Biochemist: What surface of the target does this binder cover?

Structural biologist: A pair of helices and their adjoining loops, mixing leucines with polar and charged side chains. The target is the response regulator receiver domain of a Leeuwenhoekiella histidine kinase. The structures and binding effects we discuss may be plausible, but all are computed rather than measured.

Biochemist: The binder is a nanobody, numbered sequentially along its chain.

Target: MIATKEAHILTVDDNPVNLFLINTIVKKILPDAQIYQAKSGTEALEIYNTNTLHLIFMDIKLPDLNGYEVIQLIRKAEQEERTPIIVVSANNSSDPQQAHLIDGYLEKPIKYDALESILAEKL

Starting binder: QVQLVESGGGLVQAGGSLRLSCAASGSTIELANAGWYRQAPGKQRELVAAIYGGIYIYYADSVKGRFTLSRDNAKNTVYLQMNSLKPEDTAVYYCNVRSRGPYWGQGTQVTVSS

A model of the two together, with the target as the first chain:
């Protein structure tokens, strides 16, 4: 029960509508999840540094840092464990040089079934 | 697995300087993600300064230009140089290092008298 009791999930997006939508869907699927919200790259890094996270949803367009820069900074701190990071984007293009840093994609507009599939696969 | 020991706090008059140190032991990591937080009585803990990924340094607006974060990887130590101290800087200062998870020091008191 402890292994499935409480997922710690960070969502990073400067748009409060997207944060609300992801939070609402995740709570419906995982009522016991702890959801952290960040509106900037710096805030995301702070939450990552001060918490143990099991999954990160990362929007790429952020007001202070590019989301791929945030991901790079997170990966430099990791050693043997890798926190799953899902890029959230309306833009479907991938960057081949960044692909090794991420663990999946979630297309906007965010849909229940896509988010449910990611939660089942990554948690 | 990682222990953090802060030092360098104390009582200082406004306008003075202090240098905080945070020595990490039990790890061979680069201190790529490390930072300083502070908590004043009755207030929430707040981020003061941090380094991320070994290269990106953030300062809270309230301390920019007065505080400098640095590190010495050979000594596994993170520093906070605090200049032009104000009574508002009075707080317990905590070191944070991220390895496979977050680690915190015990805190060191900084008191700035007017």
């Amino acid at each position: 029960m402890i292994a499935t009791k409480e997922a710690h999930i960070l969502t990073v997006d400067d748009n409060p509508v997207n944060l609300f939508l992801i939070n609402t869907i995740v709570k419906k699927i995982l009522p016991d999840a702890q959801i952290y919200q960040a509106k900037s790259g710096t805030e995301a890094l702070e939450i990552y540094n001060t918490n143990t996270l099991h999954l990160i949803f990362m929007d790429i367009k952020l007001p202070d840092l590019n989301g791929y820069e945030v991901i790079q900074l997170i990966r430099k701190a990791e050693q043997e464990e890798r926190t799953p990071i899902i890029v959230v984007s309306a833009n479907n293009s991938s960057d081949p040089q960044q692909a090794h840093l991420i663990d999946g994609y979630l297309e906007k507009p965010i849909k229940y079934d896509a988010l449910e599939s990611i939660l089942a696969e990554k948690l | 697995q990682v222990q953090l020991v802060e030092s360098g706090g104390g009582l200082v008059q406004a306008g003075g300087s202090l240098r905080l140190s945070c020595a990490a032991s039990g790890s061979t990591i680069e201190l790529a993600n490390a930072g300083w937080y502070r908590q004043a009585p009755g207030k929430q803990r707040e981020l003061v300064a941090a380094i991320y990924g070994g290269i990106y340094i953030y300062y809270a607006d309230s301390v920019k230009g007065r505080f400098t974060l640095s590190r010495d990887n050979a000594k596994n130590t993170v520093y906070l140089q605090m200049n032009s101290l104000k009574p508002e800087d009075t707080a317990v200062y905590y070191c944070n290092v991220r390895s496979r998870g977050p680690y915190w020091g015990q805190g060191t008191q900084v008191t700035v008298s007017s």

Each trial is compared with the parent sequence, the best design so far. True or false: Y58V would favor binding.

Structural biologist: False; predicted binding is about the same. In the binder's CDR2, both Tyr58 and valine rest against target Thr42, so the ring seems dispensable. The parent sequence stays.

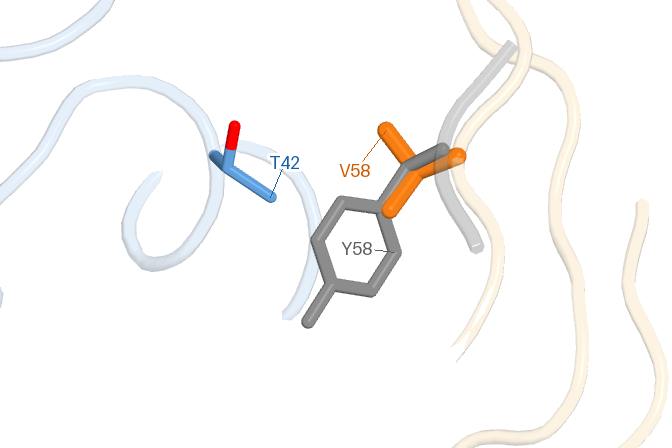
Y58V beside target Thr42, with the old side chain gray, the new one orange and target residues blue. Each close-up shows one of several predicted models, with close polar atoms joined by dashes; the discussion ignores those that don't recur across predictions.

Biochemist: With Y52G/G53A/Y56R/P102L, would the binder hold on more firmly?

Structural biologist: No, far less firmly in the prediction, which finds no reliable pose. In the parent sequence, CDR2's Tyr52 covers target Leu45 and Asn49, while Tyr56 covers target Leu65 and Leu73. Removing one ring and putting a charge among leucines could both hurt, but these swaps can't be separated.

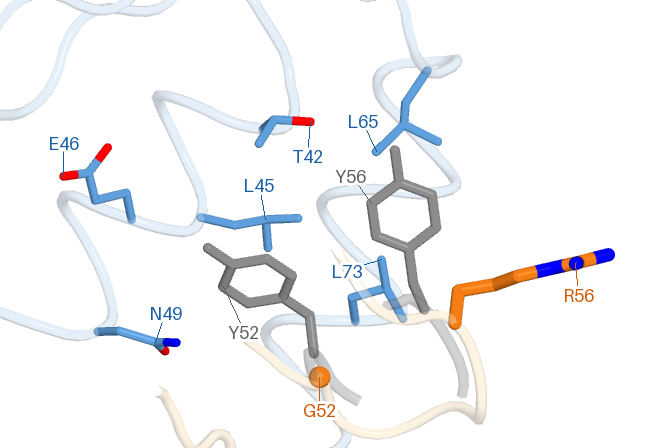
Y56R and Y52G laid onto the earlier pose, near target Leu45, Asn49, Leu65 and Leu73.

Biochemist: Should I expect A32F/N96D/R98K/P102D to boost binding?

Structural biologist: No, expect a steep decline, with no dependable placement. In the parent's CDR3, Arg98 hydrogen-bonds to the backbone of target Tyr48, and Pro102 sits against target Thr50 and Asn51. Binder Ala32 and Asn96 only graze the target. No single swap can be blamed.

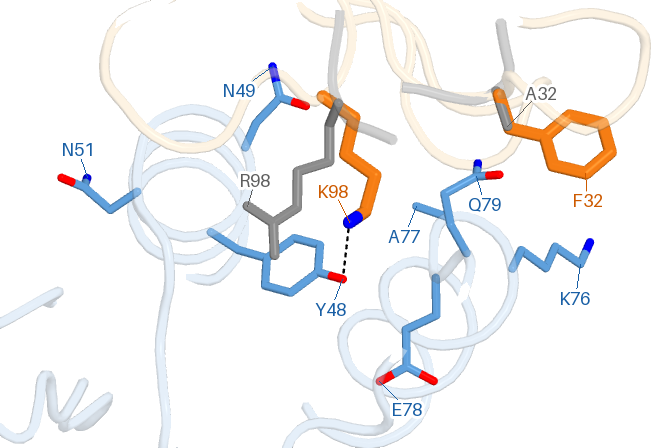
R98K and A32F near target Tyr48, Asn49, Lys76 and Ala77.

Biochemist: Up, down, or flat: binding after Y52P?

Structural biologist: Sharply down in the model, and the pose becomes uncertain. Proline probably can't replace the broad surface that binder Tyr52 lays over target Leu45 and Asn49, and it may also distort CDR2.

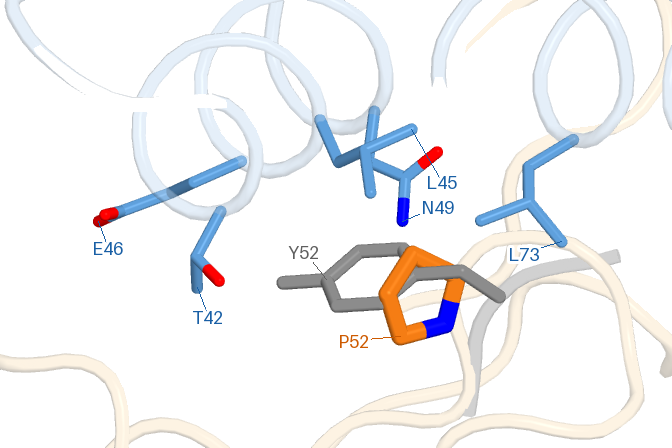
Y52P laid onto the earlier pose, near target Leu45 and Asn49.

Biochemist: Would you expect I55E to help the binder engage the target?

Structural biologist: Yes, it is predicted to help. Ile55 in CDR2 lies against target Leu73. Glutamate keeps that contact and also reaches target Lys76, forming a salt bridge. Its carbon stem and charged tip seem to suit this boundary between hydrophobic and basic surface. I55E enters the parent sequence.

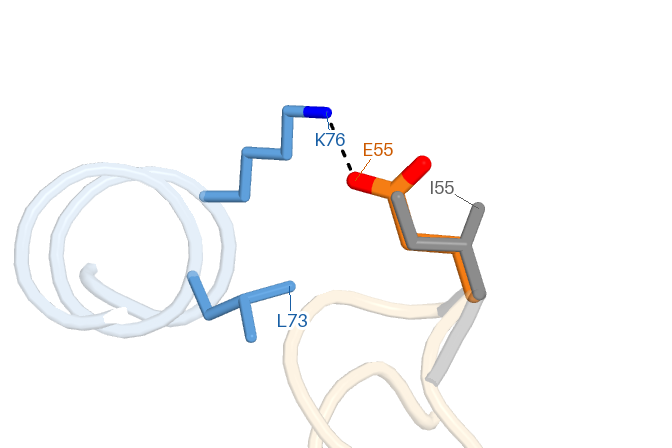
I55E with target Leu73 and Lys76.

Biochemist: True or false: relative to that parent sequence, R98K would favor binding.

Structural biologist: True, as modelled. Binder Arg98 contacts target Tyr48 and Asn49 and, in this parent, pairs with target Glu81. Lysine keeps the hydrogen bond to Tyr48's backbone and the Asn49 contact, and adds a bond to the backbone of target Asn51. Its compact tip may fit these carbonyls better, though the Glu81 salt bridge goes, as does binder Arg100's packing against target Glu80. R98K is carried forward.

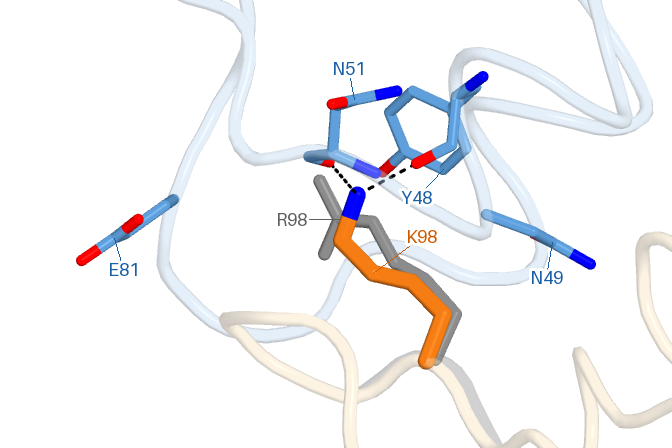
R98K with target Tyr48, Asn49, Asn51 and Glu81.

Biochemist: Would N33Y/Y52L/E55D/N96T give a firmer hold?

Structural biologist: No, the computed hold is far weaker, with no trustworthy pose. Binder Asn33, in CDR1, hydrogen-bonds to target Asn49, and tyrosine may be too bulky there. The binder also loses the Tyr52 ring and shortens the acid that reaches target Lys76. Any of these could contribute.

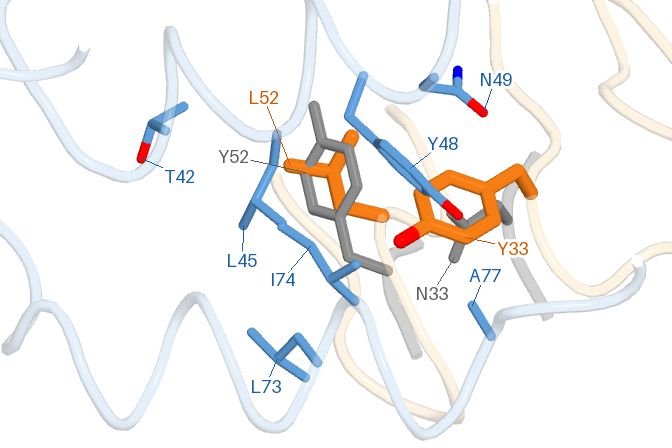
N33Y and Y52L near target Leu45, Asn49, Leu73 and Ala77.

Biochemist: Is L31T likely to boost binding?

Structural biologist: No, expect a decline. Leu31 in CDR1 has no stable target contact, and threonine only brushes target Lys76, Ala77 and Gln79. Meanwhile binder Ala32 and Asn33 lose contact with Ala77, and target Leu73 trades binder Glu55 for Tyr52. The loop may shift without gaining a useful bond. The parent sequence keeps leucine.

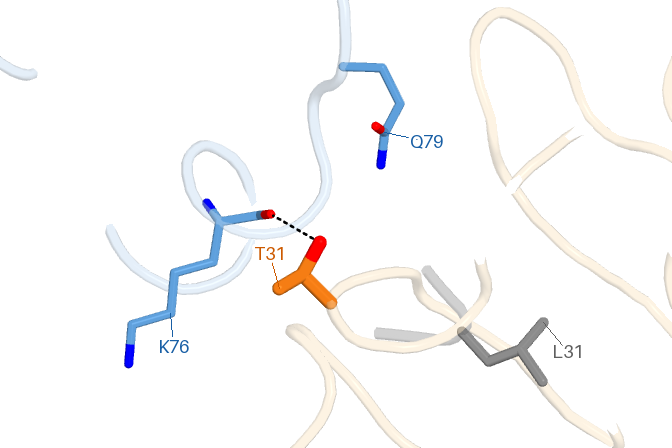
L31T near target Lys76 and Gln79, with the old binder laid onto the new pose.

Biochemist: Does Y56N send binding up, down, or nowhere?

Structural biologist: Far down, by prediction. Binder Tyr56 here spans target Thr42, Leu65 and Leu73, whereas asparagine touches only Leu73. Neighboring binder Glu55 also stops packing against Leu73 and target Lys76. A small polar amide is probably a poor cover for this hydrophobic patch.

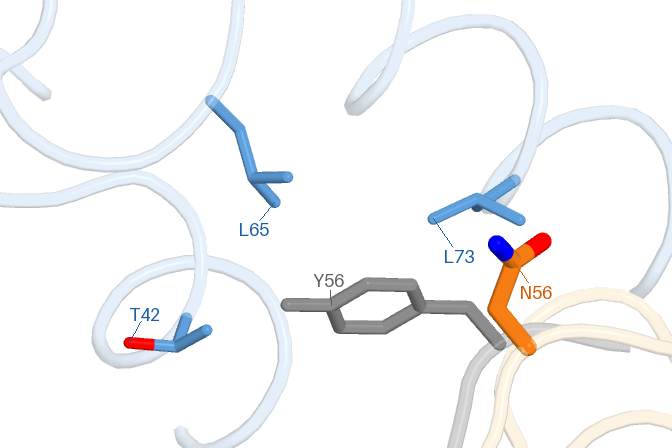
Y56N with target Thr42, Leu65 and Leu73.

Biochemist: Would you expect S99E to help engagement?

Structural biologist: No, predicted engagement seems unaffected. Ser99 in CDR3 has no lasting target contact, and glutamate merely skims target Gln79, apparently finding no partner for its charge. Binder Asn33 loses its contact with target Ala77 at no evident cost. Serine stays.

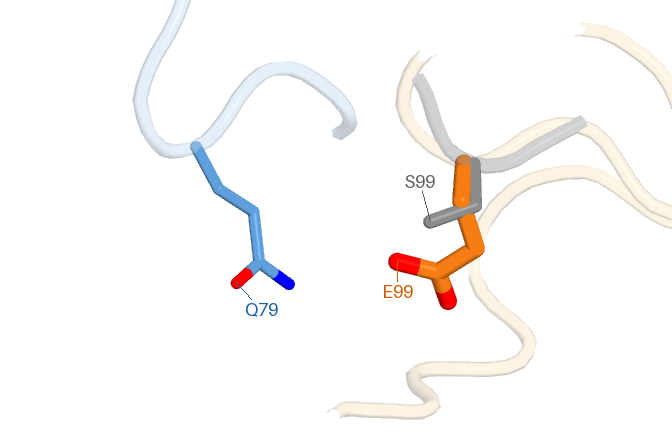
S99E near target Gln79.

Biochemist: True or false: E30D/A32K/N33R/P102L would favor binding.

Structural biologist: False; it is predicted to disfavor binding heavily, leaving no credible pose. Binder Glu30 hardly reaches target Gln79, but the other swaps disturb closer contacts: Ala32 with target Ala77, Asn33 with target Asn49, and Pro102 with target Thr50 and Asn51. Larger side chains may crowd these spots, though I can't say which matters.

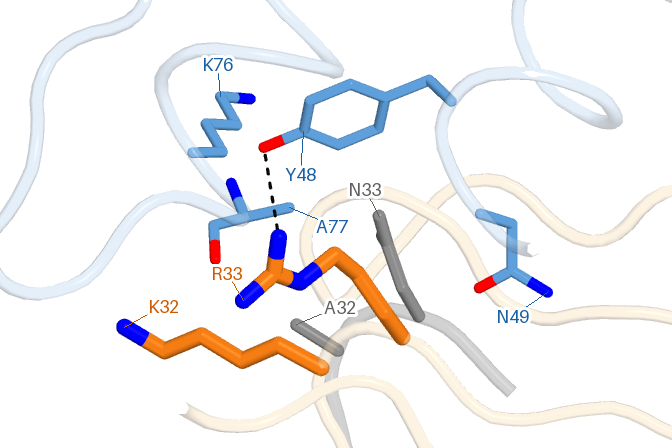
N33R and A32K near target Tyr48, Asn49, Lys76 and Ala77.

Biochemist: If the binder carried T28D/L31T/A32R/G101R, would it hold on more firmly?

Structural biologist: Yes, more firmly in the model. Binder positions 28 and 31 previously had no steady contact. Now Asp28 makes a backbone hydrogen bond to target Gln79, and Thr31 bonds to that glutamine too. Where binder Ala32 simply touched target Ala77, arginine bonds to Ala77's backbone, lies along Gln79 and forms a salt bridge with target Glu81. Arg101 in CDR3, like the glycine, scarcely meets target Thr52. Binder Lys98 loses its bond to target Asn51.

CDR1 seems to gain a polar grip on the target's acidic loop, but no swap gets individual credit. L31T alone was unfavorable, so its effect probably depends on its companions. All four join the parent sequence.

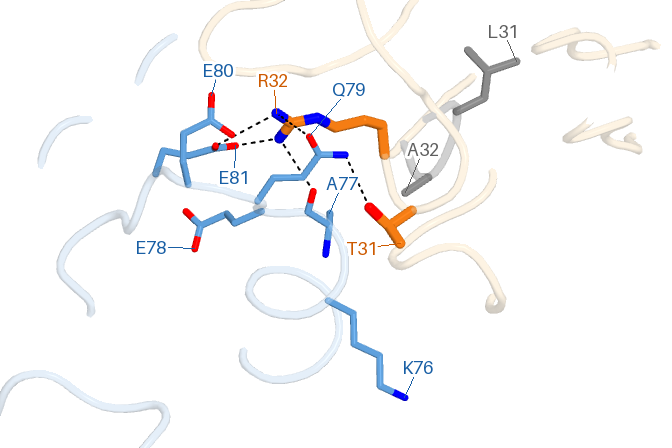
A32R and L31T with target Ala77, Gln79, Glu80 and Glu81.

Biochemist: Should I expect a boost from T31L/R32Y/Y56L/R101T?

Structural biologist: No, expect a large decline. Binder Leu31 and Tyr32 still touch target Gln79, but the CDR1 bonds to it and to target Ala77 and Glu81 disappear. Binder Arg100 loses its salt bridge with target Glu80, and Leu56 misses target Leu65. New CDR3 bonds to the target backbone don't compensate. Losing the polar network is a plausible cause, though it isn't isolated.

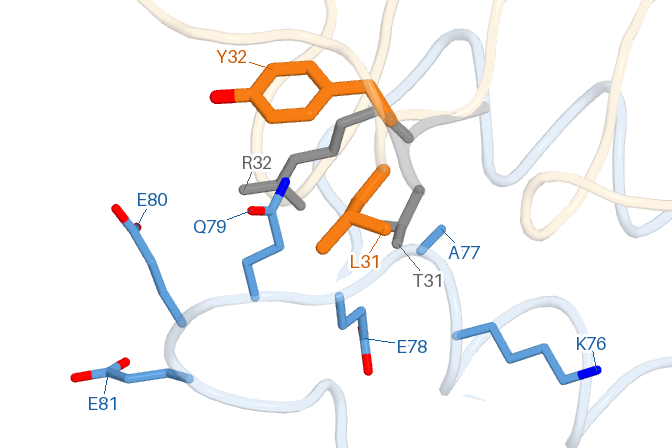
R32Y and T31L with target Ala77, Gln79, Glu80 and Glu81.

Biochemist: Up, down, or flat after Y58H?

Structural biologist: Flat, as computed. Histidine meets target Thr42 as binder Tyr58 does, and as valine did, suggesting an undemanding contact. Binder Thr31 switches its hydrogen bond from target Gln79 to the backbone of target Lys76. The parent sequence is unchanged.

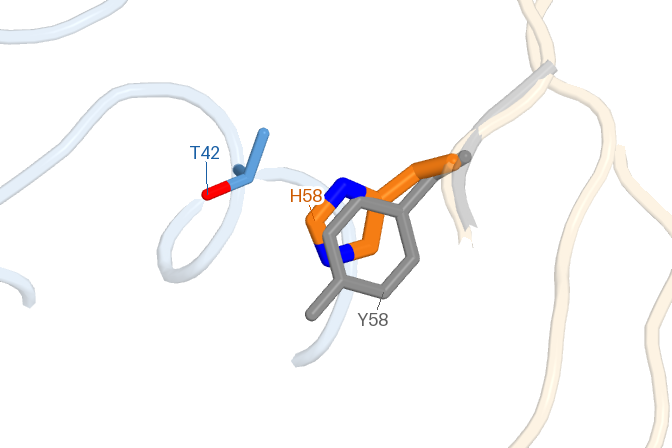
Y58H beside target Thr42.

Biochemist: Would P102D help the binder engage?

Structural biologist: No, it should hinder engagement severely, and the model can't settle on a pose. Binder Pro102 fits against target Thr50 and Asn51. Aspartate puts a charge against that uncharged surface and removes proline's backbone restraint, and either could be costly. This swap may also have contributed when it appeared in combination earlier.

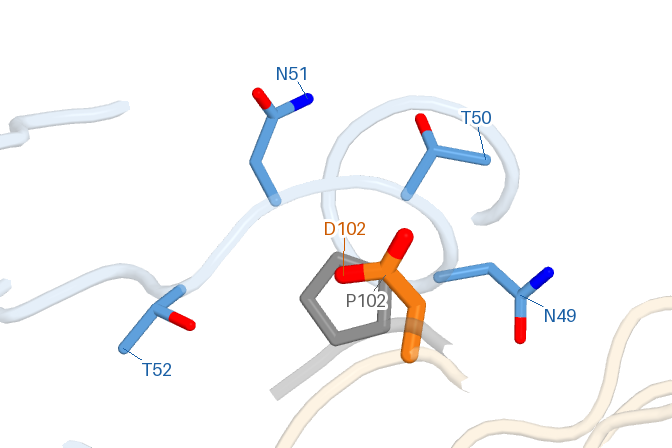
P102D near target Thr50 and Asn51.

Biochemist: True or false: T31I/Y52G/Y56T/R100K would favor binding.

Structural biologist: False; predicted binding is far worse, with no convincing pose. The binder gives up Thr31's hydroxyl, which bonds to target Gln79, and both rings covering target Leu45, Leu65 and Leu73. Lys100 at least keeps the charge that pairs with target Glu80. I suspect the lost rings, but can't isolate them.

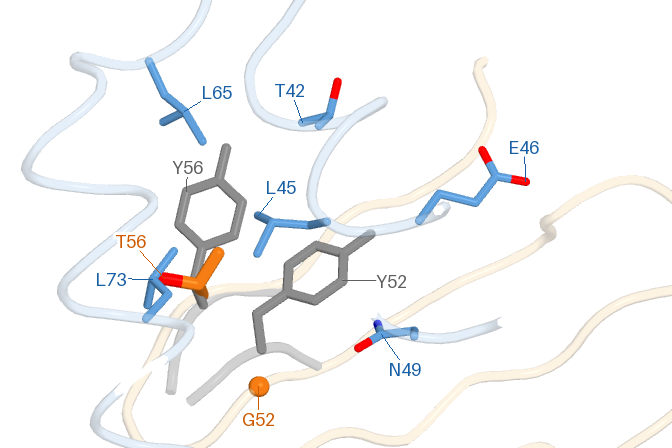
Y52G and Y56T laid onto the earlier pose, near target Leu45, Asn49, Leu65 and Leu73.

Biochemist: In the current parent sequence, would S99E tighten the hold?

Structural biologist: No, the modelled hold is about as firm as before. Serine and glutamate alike only graze target Glu81, probably too loosely for charge to matter. Binder Asp28's backbone bond to target Gln79 drops out without evident penalty. The swap isn't kept.

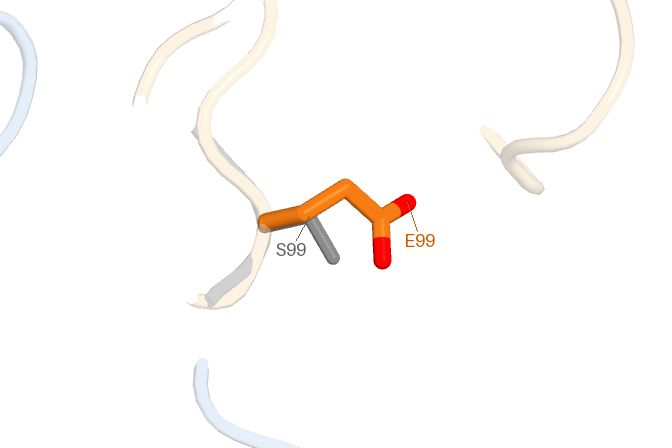
S99E, with no target residue close enough to be drawn.

Biochemist: Should I expect Y56L to boost binding?

Structural biologist: No, expect essentially no change. Unlike binder Tyr56, leucine misses target Leu65, but it still covers target Leu73, and binder Thr31 again trades target Gln79 for the backbone of target Lys76. Asparagine also kept only Leu73 yet fared far worse in an earlier parent, so hydrophobic character seems to matter more than the ring. Y56L alone therefore doesn't explain the decline with T31L/R32Y/Y56L/R101T. Tyrosine stays.

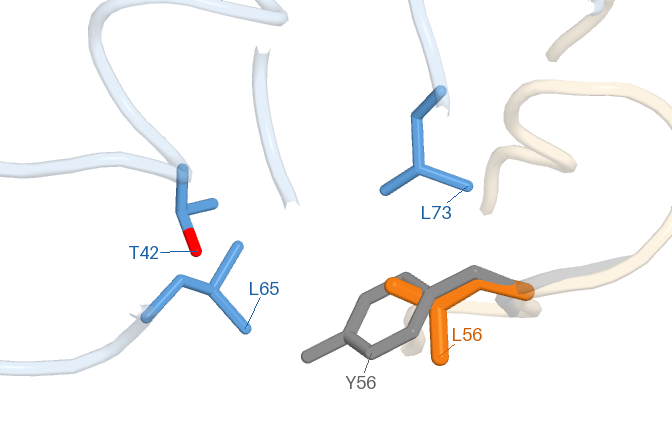
Y56L with target Thr42, Leu65 and Leu73.

Biochemist: Which design comes out best overall?

Structural biologist: The one carrying T28D/L31T/A32R/I55E/R98K/G101R. It is predicted to bind far better than the starting nanobody, with a confidently modelled interface.

Final binder: QVQLVESGGGLVQAGGSLRLSCAASGSDIETRNAGWYRQAPGKQRELVAAIYGGEYIYYADSVKGRFTLSRDNAKNTVYLQMNSLKPEDTAVYYCNVKSRRPYWGQGTQVTVSS

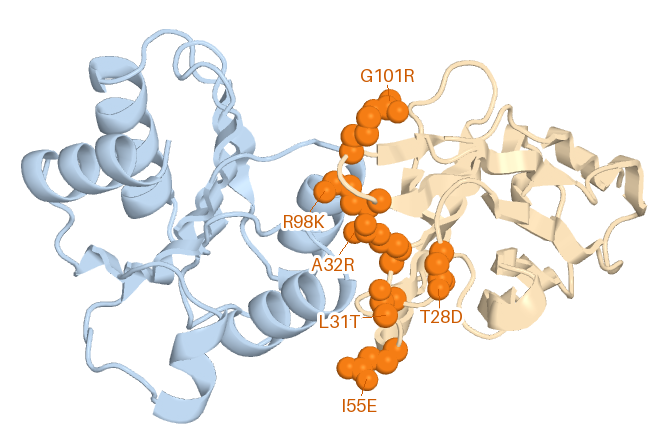
The final complex, with the target pale blue, the binder pale orange and the side chains that differ from the start as orange spheres.

Biochemist: So what does this target want from a binder?

Structural biologist: The predictions favor a hydrophobic center with polar partners around it. On the binder, keep Tyr52 over target Leu45, Asn49 and Leu73, and a sizable hydrophobic residue, tyrosine or leucine, at 56. Keep Pro102 against target Thr50 and Asn51, and Asn33 bonded to Asn49, though Asn33 is only ever swapped alongside other residues. Framework Tyr37 and Trp104 also meet Thr50, and framework Leu47 meets target Glu46, but those go untested.

Around that center, the models favor glutamate at binder 55 facing target Lys76, and lysine over arginine at binder 98 beside target Tyr48 and Asn49. The target's loop from Gln79 to Glu81 appears to want hydrogen-bond partners and positive charge, supplied together by binder Asp28, Thr31, Arg32 and Arg100. Binder positions 58 and 99 tolerate the swaps tried, without gain.

The predictions argue against proline at binder 52, asparagine at 56, aspartate at 102, and threonine at 31 without its accompanying swaps.